# Mutating a helical minibinder against a type III effector protein

The surface covered by this 76-residue minibinder belongs to a type III effector protein from Enterobacteriaceae, possibly a single domain of it. It is mostly helical, with aromatic and aliphatic side chains interspersed with charged residues and a short polar loop.

Target sequence: MLDLANLSGARDAQLERKVYFNEKMIKLNDNDEKEKVKIENDIKKIDKKIEEIDNAIWDLSSETERFKIKFQQENTLNDVVQSISSWLKENQNMVKAIKKIDTE

Starting binder: SSPAAMQNLTPGEERAEFRKFAPEAIRLFRAHGLEVTRRQARVLFRGYVEFAKKHPEEGVTSEQFIEKVADAVLAQ

All structures and effects on binding here are judgments from a computed model of the interface, not measurements. Each candidate is made from, and compared with, the best design so far, called the parent. Mutated positions always belong to the binder.

## R to T at position 46 and F to I at position 51

In the binder's second helix, R46 lies against target F71 and the like-charged K68, while F51 meets target T76 and L77. This candidate's predicted affinity increases, and it becomes the parent.

T46 keeps the arginine's partners and adds target T64, while I51 contacts target L77 and V80. The binder's first helix also gains contacts with target W58 and D59. Relief of charge repulsion and a better aliphatic fit may both contribute.

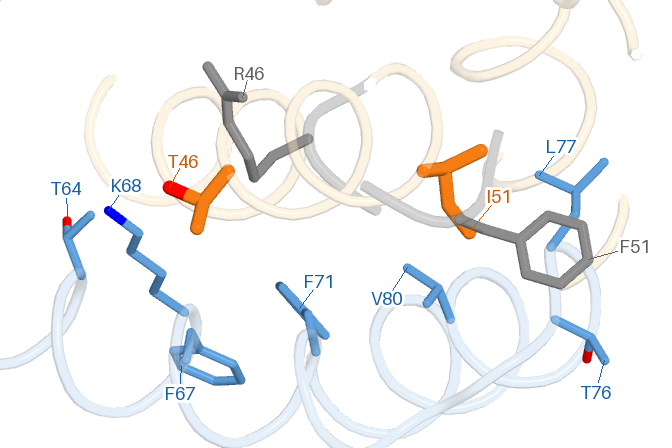
R to T at position 46 and F to I at position 51 near target K68, F71, L77 and V80, with old side chains gray, new ones orange and target residues blue. Dashes in these pictures mark polar contacts in a single prediction; a bond that most other predictions lack is treated as absent in the text.

## R to F at position 42 and I to Y at position 51

Binder R42 touches target W58 and T64 and hydrogen-bonds to the W58 backbone; I51 rests on target L77 and V80. The model suggests that these mutations leave affinity lower than before.

F42 retains only T64, Y51 trades V80 for target T76, and the first helix loses its hold on W58. Either the missing hydrogen bond or the ring at position 51 could be responsible.

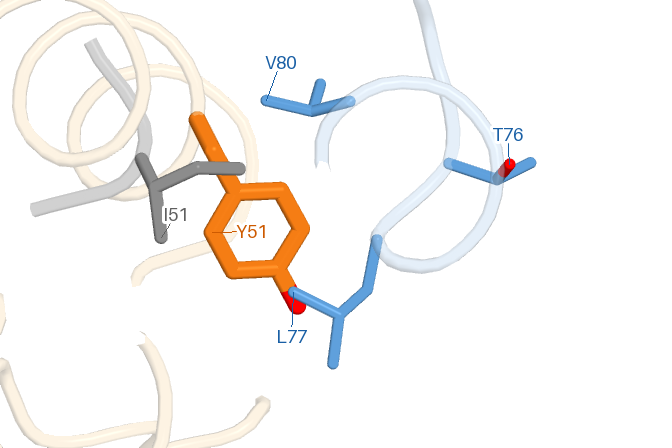
I to Y at position 51, with target T76, L77 and V80.

## L to Q at position 44 and G to I at position 47

Binder L44 contacts target I84, and G47 grazes target F71, V80 and I84. With the parent as the baseline, the pair sharply lowers predicted affinity.

The model cannot place this candidate reliably, so its contacts are unknown. Isoleucine may crowd a space that suits glycine, or glutamine may bury a polar group among hydrocarbons.

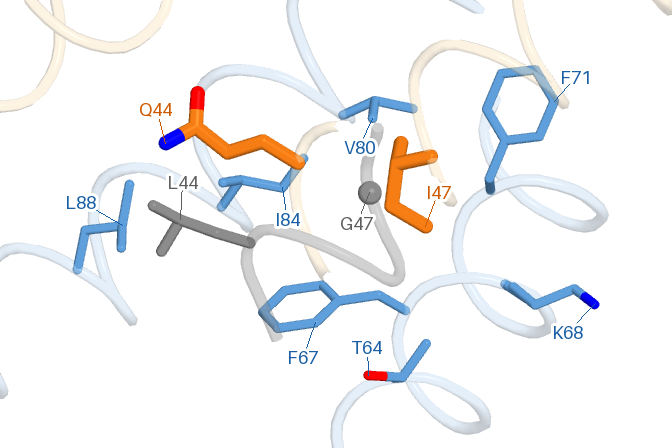
L to Q at position 44 and G to I at position 47, with target F71, V80, I84 and L88.

## P to L at position 11 and I to K at position 51

Binder P11 brushes target W58, and I51 sits against target L77 and V80. Relative to the parent, these mutations weaken the modelled association.

L11 has no lasting contact, K51 keeps only L77, and the first helix loses contacts with target W58 and D59. A charged side chain probably suits the patch under position 51 poorly, although the proline's loss may also matter.

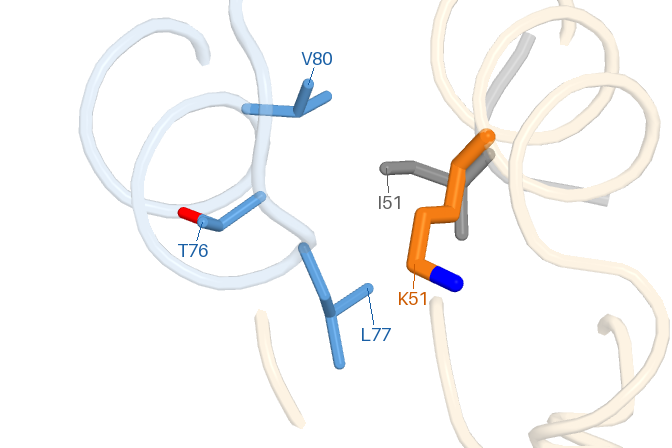
I to K at position 51, with target T76, L77 and V80.

## E to P at position 35

E35, in a binder loop, only skims target Q92 and V95. Where this mutation is made, computed affinity climbs, and the candidate becomes the parent.

P35 nestles against target N93, M94 and A97. Its ring likely stiffens the loop and supplies nonpolar surface, outweighing a lost salt bridge between binder R15 and target D59.

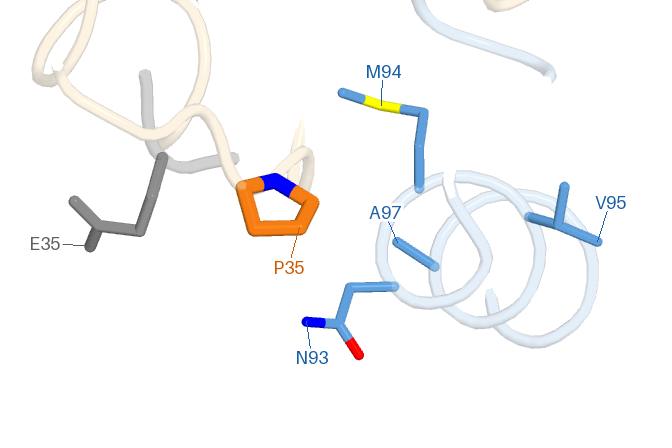
E to P at position 35, with target N93, M94, V95 and A97.

## R to E at position 39 and K to R at position 54

Binder R39 forms a salt bridge with target E63 and leans on target W87. Binder K54 hydrogen-bonds to the backbone of target F71, Q72 and E74. The candidate's predicted affinity decreases.

R54 preserves the lysine's contacts, whereas E39 loses the salt bridge and W87. Charge reversal beside an acidic residue is the likelier cause.

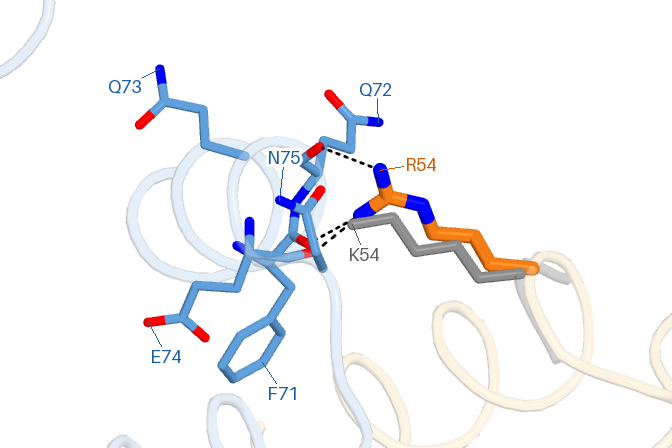
K to R at position 54, with target F71, Q72 and E74.

## P to F at position 35 and V to Q at position 43

Binder P35 contacts target N93, M94 and A97, while V43 sits among target F67, F71 and W87. The model puts affinity lower than before.

F35 exchanges the proline's contacts for a backbone hydrogen bond with target Q92. Q43 hydrogen-bonds to target T64 but leaves F71. The new polar bonds apparently do not repay the lost nonpolar fit.

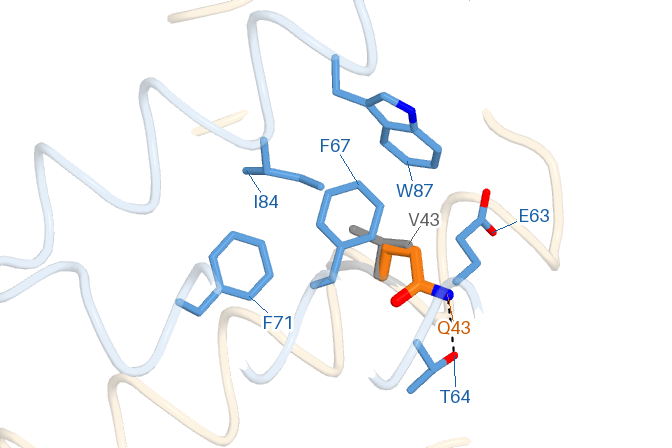
V to Q at position 43, with target T64, F67, F71 and W87.

## L to Y at position 34 and V to Y at position 69

Binder L34 touches target M94, and V69, in the third helix, meets target V81, I84 and S85. Against the parent, these mutations greatly lower expected affinity.

No dependable arrangement of the complex emerges. One or both tyrosines may be too large for the space available.

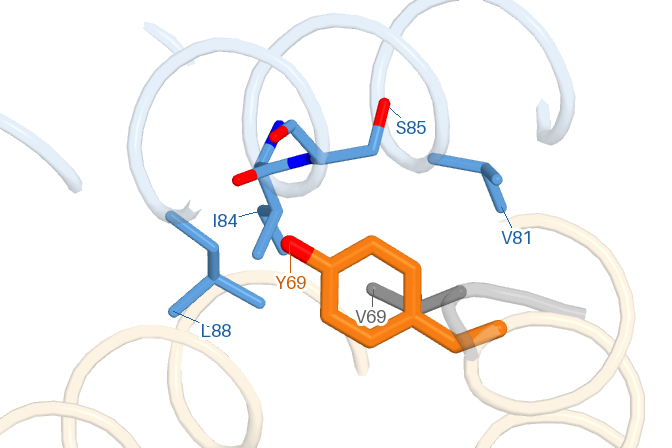
V to Y at position 69, overlaid on the parent's pose, with target V81, I84, S85 and L88.

## F to Y at position 29

F29, in the binder's first helix, lies against target L88 and M94. Relative to the parent, the mutation weakens the predicted association.

Y29 keeps only a marginal contact with L88. The sole chemical difference is a hydroxyl, which this nonpolar site probably cannot accommodate.

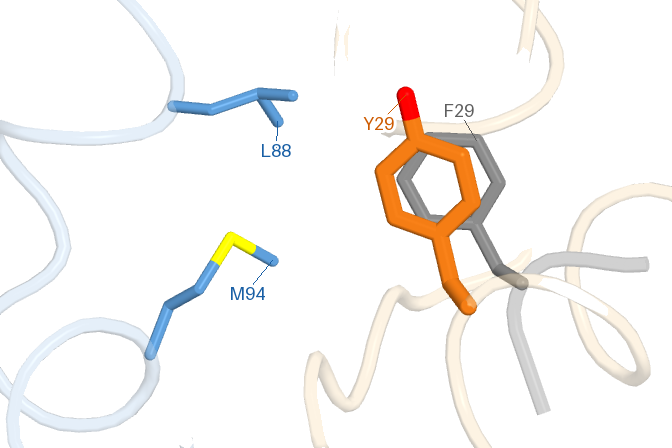
F to Y at position 29, with target L88 and M94.

## L to I at position 44 and E to I at position 67

Binder L44 contacts target I84, while binder E67 has no regular target partner. With these mutations, modelled affinity climbs, and both pass into the new parent.

I44 only lightly touches target I84 and L88, and I67 stays off the interface. The contacts do not explain the gain; altered packing within the binder is one possibility.

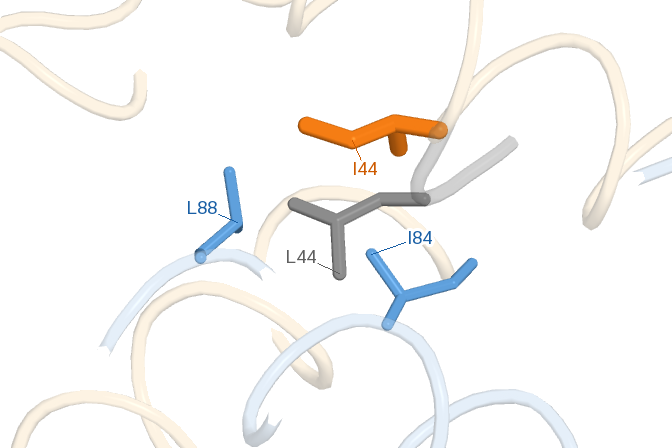
L to I at position 44, with target I84 and L88.

## A to V at position 22 and R to E at position 38

Binder A22 makes no persistent target contact. Binder R38 forms a salt bridge with target D54 but also abuts the like-charged target R11. This candidate's computed affinity decreases.

Neither new residue engages the target. Binder F29 and L34 lose target M94, and P35 loses target N93, so the larger valine may be displacing that region from within. The lost salt bridge could also contribute.

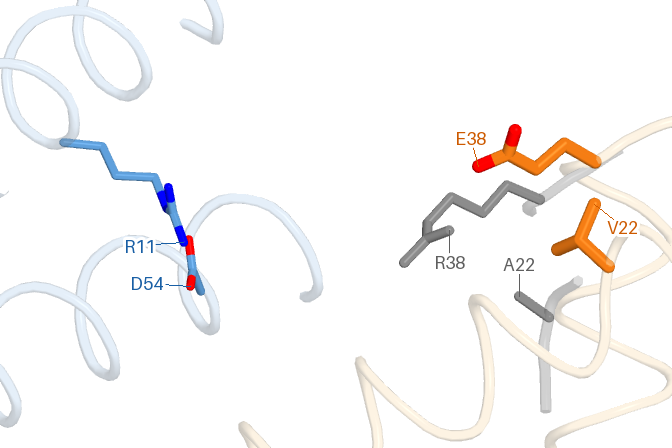
R to E at position 38 and A to V at position 22, with target R11 and D54.

## R to E at position 38 and Q to R at position 76

Binder R38 contacts target R11 and D54, and the terminal Q76 grazes target K89. The model suggests that affinity stays about where it was, and the parent is retained.

E38 disengages, and R76 just reaches target I101. The arginine at position 38 seems dispensable, perhaps because its attraction and repulsion roughly cancel.

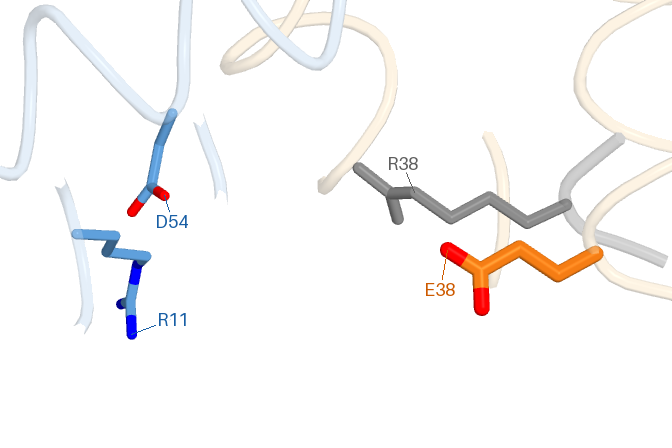
R to E at position 38, with target R11 and D54.

## G to N at position 33

G33, in a binder loop, lightly touches target A97 and I101. With the parent as the baseline, the mutation lowers predicted affinity.

N33 makes fuller contact with I101, so its contacts do not account for the decline. The loop may prefer a backbone shape that glycine adopts more easily.

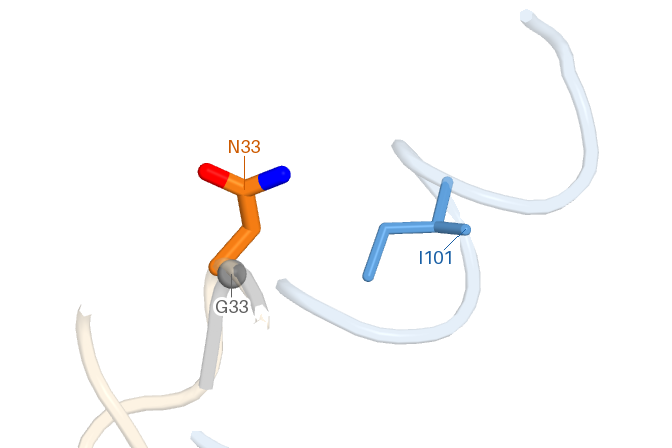
G to N at position 33, with target I101.

## K to R at position 68 and D to E at position 71

Binder K68 lies along target L77 and V81, while binder D71 has no stable target contact. Relative to the parent, the pair weakens the computed association.

R68 loses V81, E71 remains unengaged, and binder V73 loses target I98. Both charges are conserved, so reduced nonpolar contact is a plausible cause, despite new hydrogen bonds from binder Q76.

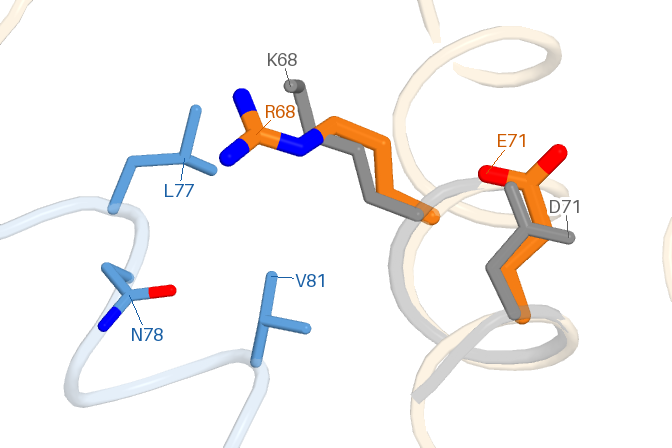
K to R at position 68 and D to E at position 71, with target L77, N78 and V81.

## R to E at position 38 and D to E at position 71

Binder R38 sits by target R11 and D54, and binder D71 is off the interface. Where these mutations are made, predicted affinity is roughly preserved, and the parent stands.

E38 now lies against target D3, another like charge. This tolerance suggests, without proving, that the earlier declines involving these mutations owe more to binder V22 and R68.

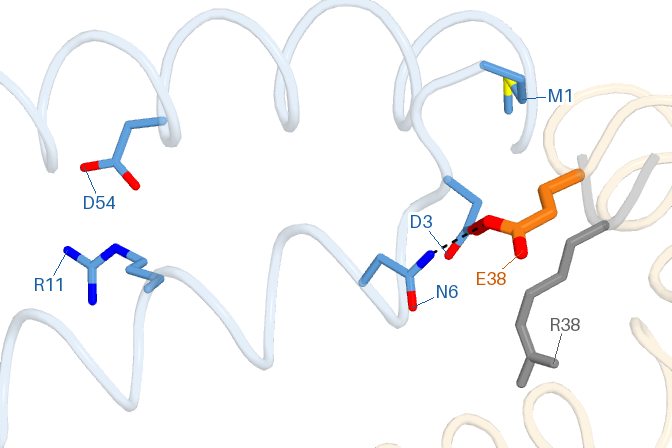
R to E at position 38, with target D3, R11 and D54.

## H to T at position 55 and A to S at position 72

Binder H55 hydrogen-bonds to the backbone of target N75, and binder A72 skims target V81, Q82, S85 and K89. The candidate's expected affinity is essentially maintained, and the parent is kept.

T55 loses the N75 bond, while S72 gains hydrogen bonds with S85 and K89. Loss and gain may offset each other.

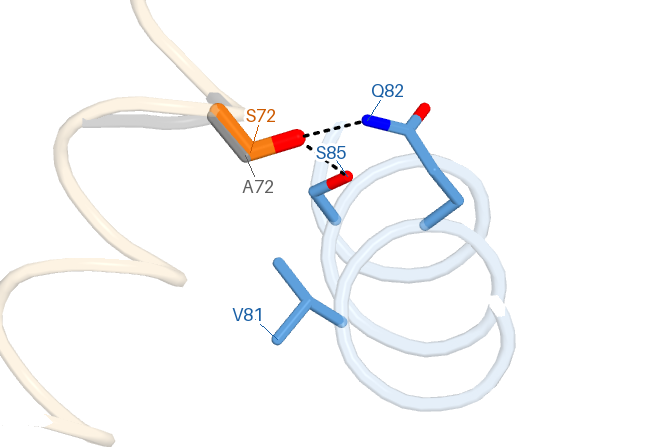
A to S at position 72, with target V81, Q82 and S85.

## What the target asks of a binder

The best design carries R to T at position 46, F to I at position 51, E to P at position 35, L to I at position 44 and E to I at position 67. It is predicted to bind far better than the starting binder, with a confidently modelled interface.

Final sequence: SSPAAMQNLTPGEERAEFRKFAPEAIRLFRAHGLPVTRRQARVIFTGYVEIAKKHPEEGVTSEQFIIKVADAVLAQ

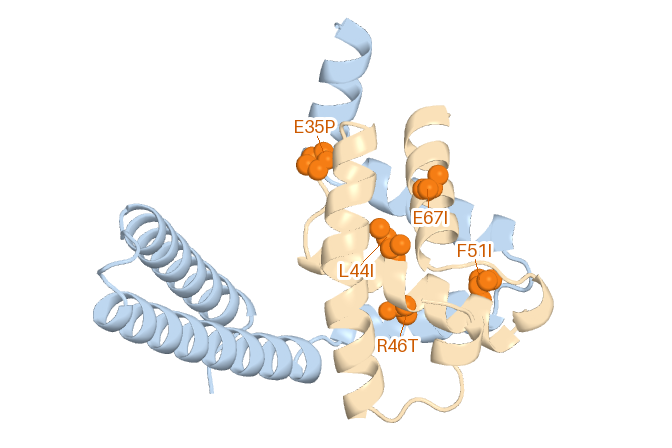
The final complex, with the target pale blue, the binder pale orange and side chains that differ from the start as orange spheres.

The predictions favor compact side chains against the target's hydrophobic surface. Binder V43 and the uncharged T46 meet the region around target F71, while binder I51, F65, V69 and V73 cover target L77, V80, V81, I84 and L88. Binder F29, L34 and P35 gather around target M94, where single mutations support phenylalanine over tyrosine at position 29 and proline over glutamate at position 35.

Around this core, the favored design covers target W58 with its first helix and R42, pairs R39 with target E63, and offers K54 as a hydrogen-bond donor to the target's backbone. It also keeps glycine at positions 33 and 47 and lysine at position 68, whereas position 38 appears tolerant.

The predictions disfavor candidates with an aromatic or charged residue at position 51, glutamine at 43 or 44, an acid at 39, or added bulk at 22, 34, 35, 47 or 69. These cautions come from paired mutations, so each position's share remains an inference.